A Minibinder for a MarR Family Regulator

The target was a DNA-binding transcriptional regulator of the MarR family from Microbacteriaceae, or possibly one domain of it. Its site was a largely helical surface, with hydrophobic side chains bordered by charged ones.

Target sequence: MRQQRFERHLARTLDVDAAGLEAMDHLITHGRSTPTELARRLEISTAAMTLVLNRLESAGHVTRERHPSDGRKLVVTAAERSSDRAYDLVLPLIEGIEDVVADMDDSERATVQAFLDRLIGIYDDAMD

Starting binder sequence: LAFFIKAALKRYAERKLASGGDSEETKKRLKLIAKIFLFLDDDGDDEEFFDFFFDLFDDDDDDQ

In silico complex, binder last:
């Protein structure tokens, strides 16, 4: 619940819709891609992908450059300042959690870690 | 987990480990922080990210 609400807050603040998030995930994980490759990955038309990329570019999340081996094609790359903007928005959450953890001693950290491991296992078993 | 949060966690960890200080204490804190976000992950698509992230702290054999 809280995590999902934070993720929607990020998407809204960064002006990125669901299709844009999928495109950015692919670009960050797999590197620069052509619009055709992105359209295939997201299972949408190239016309629809063009609209997604226009919005991402307008919001400062991607750049489009000419393909190195075929100057008529475009290559889409995640913009460096996109990560900087996202980092600044997420950093207070990470730092807040670190402050909580920093106040724990080794025994407390081990207890919390074991508790989380057990919960993850219970959820995984329940989904069998 | 949104790609923005994954990228931010990775950048945060890299900066903290690079900044000096007690690297073992820093690794302990980062490991627990990552475990918290793994638990909060509600779709499970991020297992490769968390495996990569935890491998950042451990040069020994995989404990899986």
């Amino acid at each position: 619940m809280r995590q999902q609400r934070f993720e929607r807050h990020l998407a809204r603040t960064l002006d990125v819709d669901a299709a844009g998030l999928e495109a950015m995930d692919h670009l960050i994980t797999h590197g620069r891609s052509t619009p055709t490759e992105l359209a295939r990955r997201l299972e949408i038309s190239t016309a629809a992908m063009t609209l997604v990329l226009n919005r991402l570019e307008s919001a400062g999340h991607v750049t489009r450059e000419r393909h190195p081996s075929d100057g008529r094609k475009l290559v889409v790359t995640a913009a460096e300042r996109s990560s900087d903007r996202a980092y600044d928005l997420v950093l207070p959450l990470i730092e807040g959690i670190e402050d909580v953890v920093a106040d724990m001693d080794d025994s407390e950290r081990a207890t919390v870690q074991a508790f989380l491991d057990r919960l993850i296992g219970i959820y995984d078993d329940a989904m069998d | 987990l949104a790609f923005f949060i994954k990228a931010a966690l990775k950048r945060y960890a890299e900066r903290k480990l690079a900044s000096g200080g007690d690297s073992e204490e820093t690794k302990k804190r980062l490991k627990l922080i990552a475990k918290i976000f793994l638990f909060l992950d509600d779709d499970g698509d991020d297992e490769e990210f968390f495996d990569f992230f935890f491998d950042l702290f451990d040069d020994d054999d995989d404990d899986q």

All structures and outcomes here were computed, and none was tested experimentally. The 64-residue binder met the site mainly through its first two helices. Each round made several substitutions in the template, the best binder up to that point.

Round 1 introduced Arg11Tyr, Leu32Ile and Asp42Glu, and predicted binding strength was lower than for the template. In the first helix, Tyr11 still lay against target Tyr87 but could not replace the arginine's salt bridge to target Asp84. In the second, Ile32 lost touch with target Val112, while the loop residue Glu42 gave up a hydrogen bond to target Gln4. Any of these losses could have contributed.

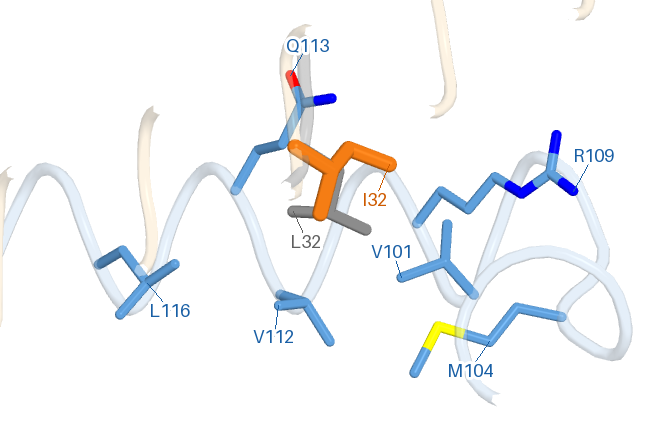
Leu32Ile near target Val101, Arg109, Val112 and Gln113, with the old side chain gray, the new one orange and target residues blue. Here and below, any dashes link polar atoms that lie close in one sampled model; the text goes by what most predictions agree on, which may be fewer bonds.

Once Phe4Leu, Leu32Ile and Leu40Ala were in the sequence, in round 2, affinity was expected to be lower. Leu4, in the first helix, reached target Leu10 but left Val16 and Leu21, suggesting that it filled this hydrophobic patch less well than a ring. Ile32 again missed target Val112, whereas Ala40 preserved the contact with target Gln3.

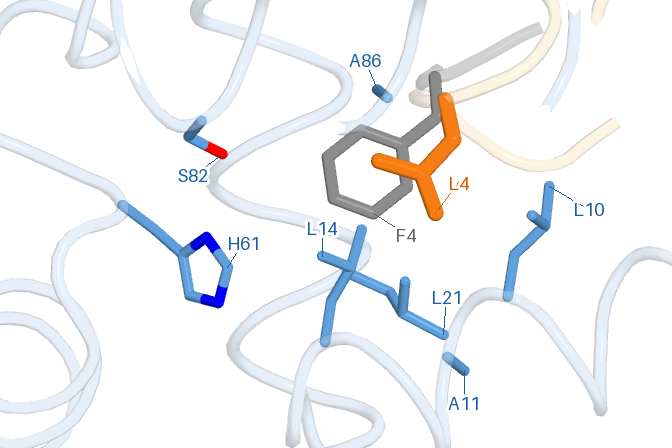
Phe4Leu beside target Leu10, Leu14, Leu21 and Ala86.

With Arg11Met, Leu32Phe, Lys35Met and Leu40Ala in round 3, modelled binding worsened. The uncharged methionines retained some packing but forfeited salt bridges to target Asp84 and Asp117. Phe32 extended to target Met104, yet any benefit was apparently outweighed.

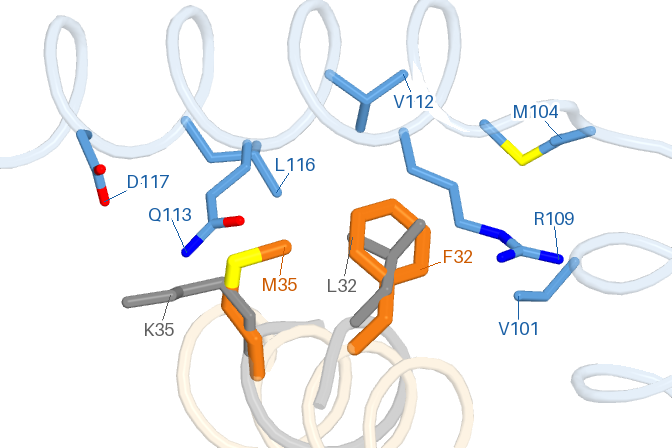
Leu32Phe and Lys35Met near target Met104, Val112, Gln113 and Asp117.

Round 4 combined Phe3Trp, Arg11Tyr, Lys35Asp and Phe39Ile, and the predicted interaction suffered. Trp3 added a contact with target Leu14, but the bridge to target Asp84 disappeared again. Asp35 hydrogen-bonded to target Gln113 while placing a negative charge beside Asp117, a likely repulsion. The smaller Ile39 no longer reached target Leu116 or Tyr123.

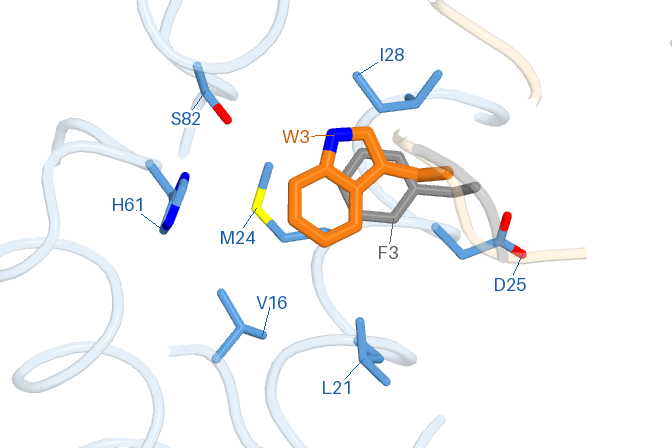
Phe3Trp beside target Leu21, Met24, Asp25 and Ile28.

For the round 5 variant, with Phe3Ala, Phe4Tyr, Ile5Thr and Ile36Val, computed binding strength was higher than for the template. Ala3 withdrew from target Leu21 and Met24, and its backbone hydrogen-bonded to target Asp25. Tyr4 now touched target Met24 and Ile28, previously covered by Phe3, and hydrogen-bonded to Ser82. Thr5 exchanged hydrophobic packing for a hydrogen bond to target Glu7, while Val36, like the isoleucine, made only marginal contact.

One ring thus seemed to do much of the work of two, with polar partners satisfied around it, although binder Lys6 lost its salt bridge to target Asp25. No single substitution could be credited, and all four passed into the new template.

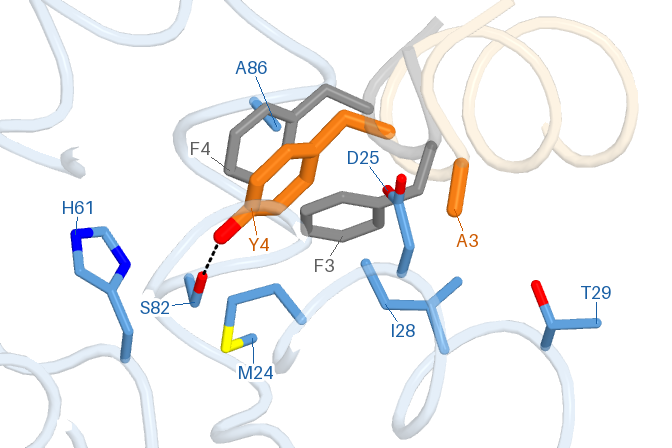
Phe4Tyr and Phe3Ala among target Met24, Asp25, Ile28 and Ser82.

After Tyr4Met, Leu9Met, Arg15Ile and Asp42Asn in round 6, predicted affinity fell. Met4 lacked the hydrogen bond to target Ser82 and the contacts with Leu21 and Ile28, and Asn42 let go of target Gln4. Positions 9 and 15 engaged the target much as before, so the tyrosine and aspartate were the more evident losses.

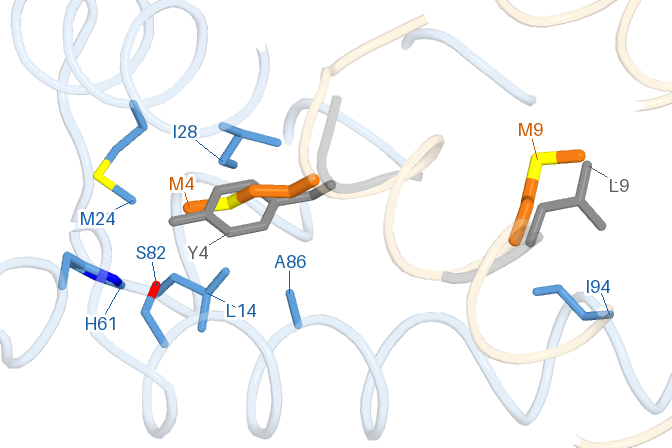
Tyr4Met and Leu9Met with target Leu14, Met24, Ser82 and Ile94.

In round 7, binding with Arg29Lys, Phe37Met and Phe39Tyr was predicted to worsen. Lys29 preserved the salt bridge to target Glu98. Further along the second helix, however, Met37 lost target Gln3 and Leu93, and Tyr39 lost target Tyr123. These hydrophobic surfaces may have been better served by plain phenyl rings.

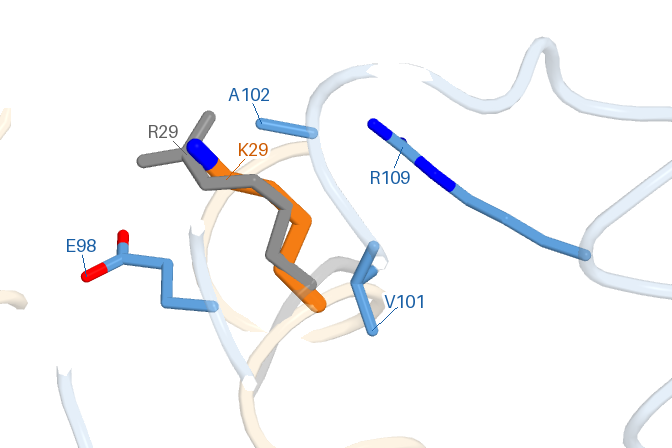
Arg29Lys near target Glu98, Val101, Ala102 and Arg109.

Round 8 brought Tyr12Phe, Arg29Ile and Leu38Gln, and the modelled interaction suffered severely. The variant could not be placed reliably on the target, so its contacts were unknown. In the template, Tyr12 had hydrogen-bonded to target Glu98 and Arg29 had formed a salt bridge with it, and neither replacement could do likewise. Leu38 had rested on target Ile120.

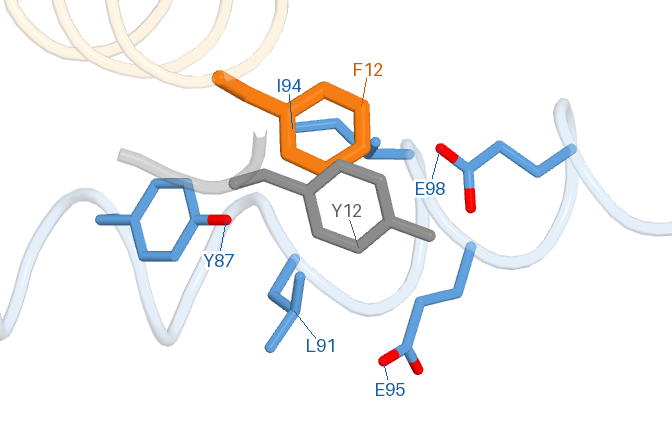
Tyr12Phe with target Leu91, Ile94, Glu95 and Glu98.

With Ala8Arg, Glu25Asp, Phe37Val and Phe39Leu in round 9, predicted binding strength was far below the template's. No dependable arrangement emerged. Arginine may have been too bulky where Ala8 had sat against target Tyr87 and Val90, and two rings on hydrophobic surfaces were removed at once. The acid that had paired with target Arg109 was also shortened.

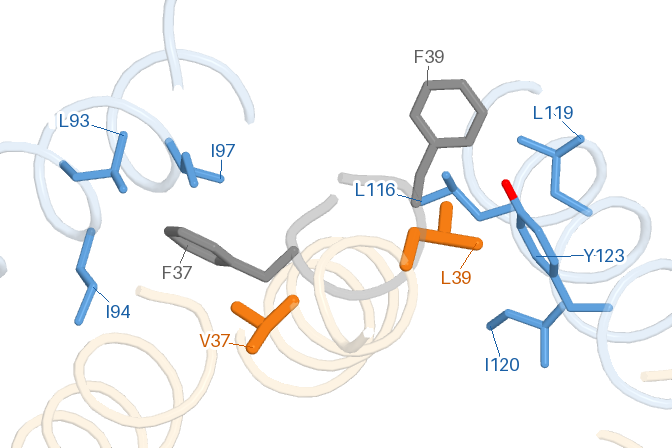
Phe39Leu and Phe37Val with target Leu93, Ile97, Leu116 and Ile120.

Once Arg29Ile, Leu38Gln and Leu40Ala were introduced in round 10, expected affinity was higher. Ile29 gave up the salt bridge to target Glu98 but packed against Val101, Ala102 and Arg109, plausibly suiting a mostly nonpolar spot. Gln38 and Ala40 kept their predecessors' contacts with target Ile120 and Gln3, and binder Val36 settled against target Ile97. All three substitutions entered the template, their individual shares unresolved. Since two had also appeared in round 8, suspicion for that result fell on Tyr12Phe.

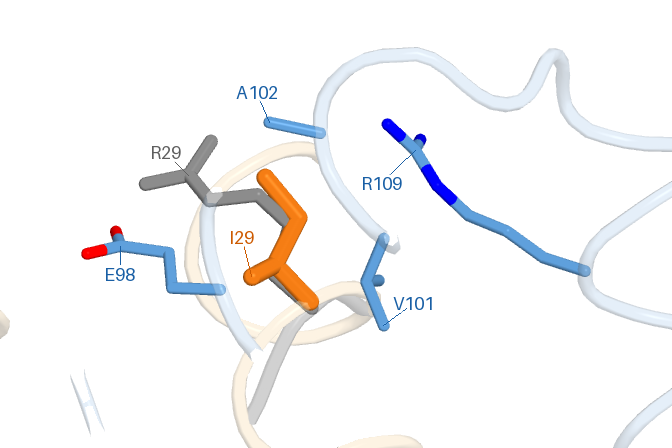
Arg29Ile beside target Glu98, Val101, Ala102 and Arg109.

With Ala2Ser, Tyr12Phe and Asp63Asn in round 11, computed binding worsened sharply. The complex again had no well-defined geometry. Asp63 had made no lasting contact, and Ala2 had hydrogen-bonded to target Glu7 through its backbone, which serine could in principle also do. Removing the Tyr12 hydroxyl from target Glu98 was the likeliest cause.

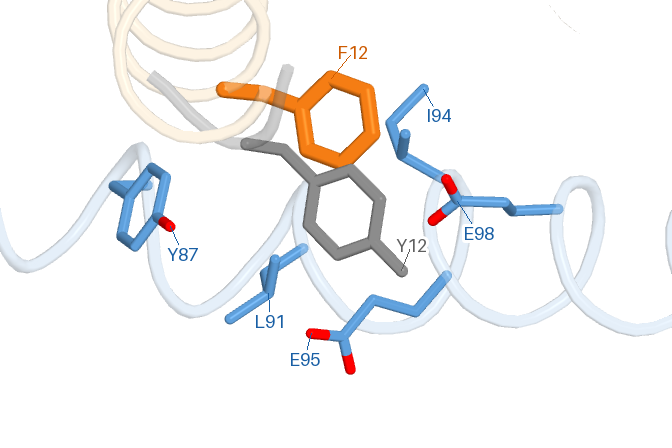
Tyr12Phe near target Tyr87, Leu91, Ile94 and Glu98.

Round 12 made Arg15Trp, Lys28Arg, Ile29Val and Gln38Val, and the predicted interaction suffered greatly. Arg28 only grazed target Asp106, where lysine had formed a salt bridge, so keeping the charge was evidently not enough. The shorter Val29 held target Val101 but lost Ala102 and Arg109. Trp15 found no stable partner, and Val38 stayed on target Ile120.

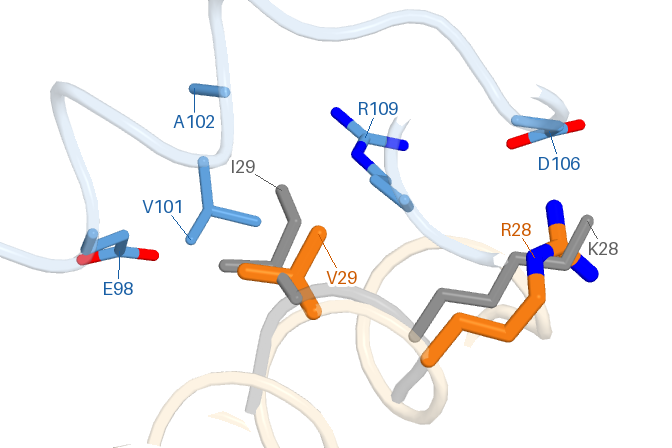
Ile29Val and Lys28Arg near target Val101, Ala102, Asp106 and Arg109.

For Ala2Lys, Ala8Leu, Arg15Ser and Lys28Asn in round 13, modelled binding strength was much lower than for the template. Lys2 lost the backbone hydrogen bond to target Glu7, Asn28 lost the bridge to target Asp106, and Ser15 was out of contact. Leu8 added target Ala86 to its neighbors, but its bulk may have disturbed the seating of the first helix.

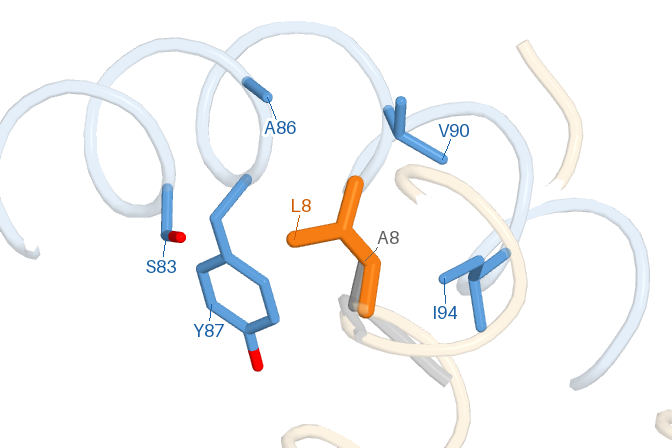
Ala8Leu against target Ala86, Tyr87 and Val90.

Once Ala7Leu, Phe39Asp, Asp41Glu and Asp45Leu were present in round 14, affinity was predicted to be far lower. The binder's position became uncertain. Phe39 had packed among target Leu116, Leu119, Ile120 and Tyr123, where burying a carboxylate would probably be costly. Glu41 retained a negative charge at a position near target Glu7, while positions 7 and 45 had offered little or no contact.

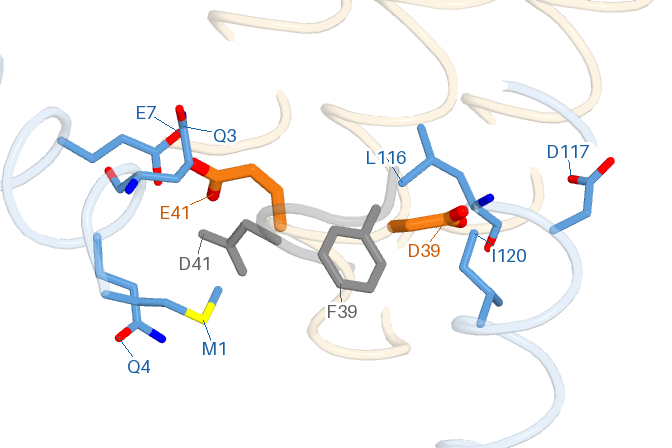
Phe39Asp and Asp41Glu, with the variant laid onto the template's pose, near target Gln3, Glu7, Leu116 and Ile120.

In round 15, predicted binding with Tyr12Phe, Gly20Ser and Asp51Ala worsened markedly. Once more, no trustworthy complex was obtained. Neither Gly20 nor Asp51 had touched the target consistently, which strengthened the case for the hydrogen bond from Tyr12 to target Glu98, although effects on the binder's fold could not be excluded.

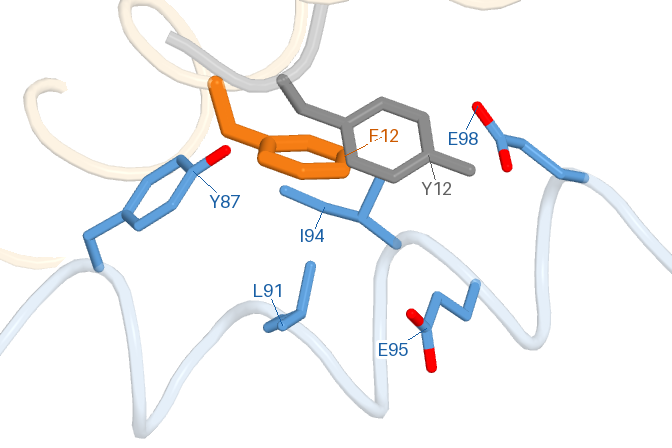
Tyr12Phe alongside target Leu91, Ile94 and Glu98.

Round 16 carried Lys31Gln, Leu32Trp and Phe39Met, and the computed interaction suffered heavily. Trp32 reached target Met104, but both it and Gln31 lost target Gln113. Met39 held none of the phenylalanine's contacts. Even the distant Ala2 parted from target Glu7, suggesting that the whole binder had shifted.

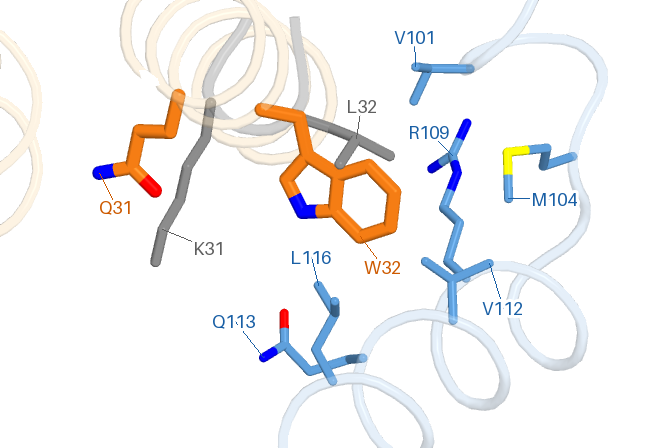
Leu32Trp and Lys31Gln near target Met104, Arg109, Val112 and Gln113.

With Leu32Ala, Ile33Phe and Phe39Leu in round 17, expected binding strength was far lower than for the template. There was no reliable placement to inspect. Smaller residues at 32 and 39 presumably left hydrophobic surface uncovered, while a ring may have crowded the spot where Ile33 had met target Ile97 and Glu98.

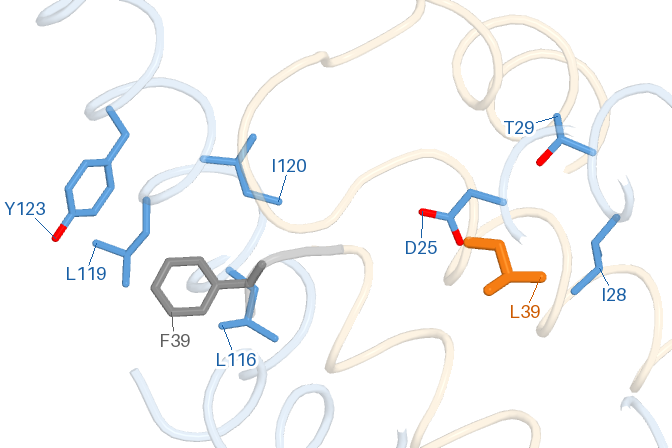
Phe39Leu, with the variant laid onto the template's pose, near target Leu116, Leu119, Ile120 and Tyr123.

After Tyr12Trp, Leu32Thr and Ala40Val in round 18, predicted affinity was much lower. The binding geometry remained unresolved. Tryptophan probably could not reproduce the tyrosine's hydrogen bond to target Glu98, and threonine was short and polar for a position facing target Val101 and Val112. Ala40 had touched only target Gln3.

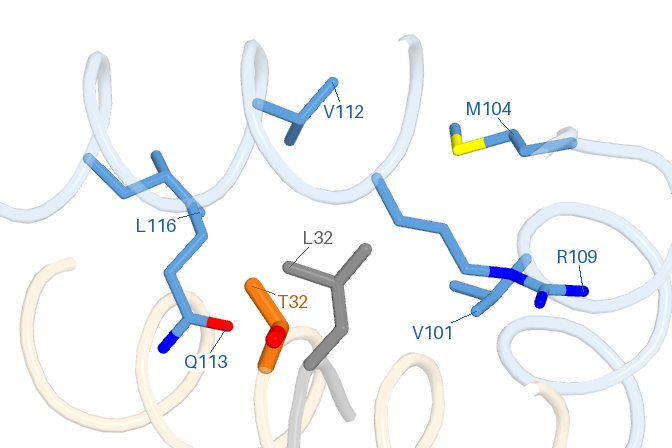
Leu32Thr, with the variant laid onto the template's pose, near target Val101, Arg109, Val112 and Gln113.

The best design overall was the round 10 variant, which had a confidently modelled interface and was predicted to bind better than the starting binder. It carried Phe3Ala, Phe4Tyr, Ile5Thr, Arg29Ile, Ile36Val, Leu38Gln and Leu40Ala.

Final binder sequence: LAAYTKAALKRYAERKLASGGDSEETKKILKLIAKVFQFADDDGDDEEFFDFFFDLFDDDDDDQ

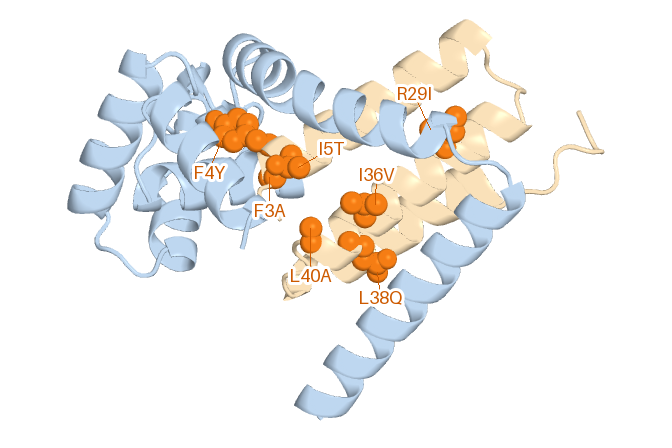
The final complex, with the target pale blue, the binder pale orange and side chains differing from the start as orange spheres.

Because substitutions always came in groups, the preferences of individual positions remained inferences. In the binder's first helix, the predictions favored tyrosines that both packed and hydrogen-bonded: Tyr4 with target Ser82, flanked by the small Ala3 and Thr5, and above all Tyr12 with target Glu98. Alanine was preferred at positions 2 and 8.

In the second helix, they favored closely fitted hydrophobic residues: Ile29 and Leu32 around target Val101, Ile33 and Phe37 at target Ile97, and Phe39 among target Leu116, Leu119, Ile120 and Tyr123. Around this core, binder Arg11, Lys28 and Lys35 complemented target Asp84, Asp106 and Asp117. The changes to avoid, on these predictions, were removing the Tyr12 hydroxyl, enlarging Ala8, replacing Leu32 or Phe39 even with similar residues, and breaking those three salt bridges.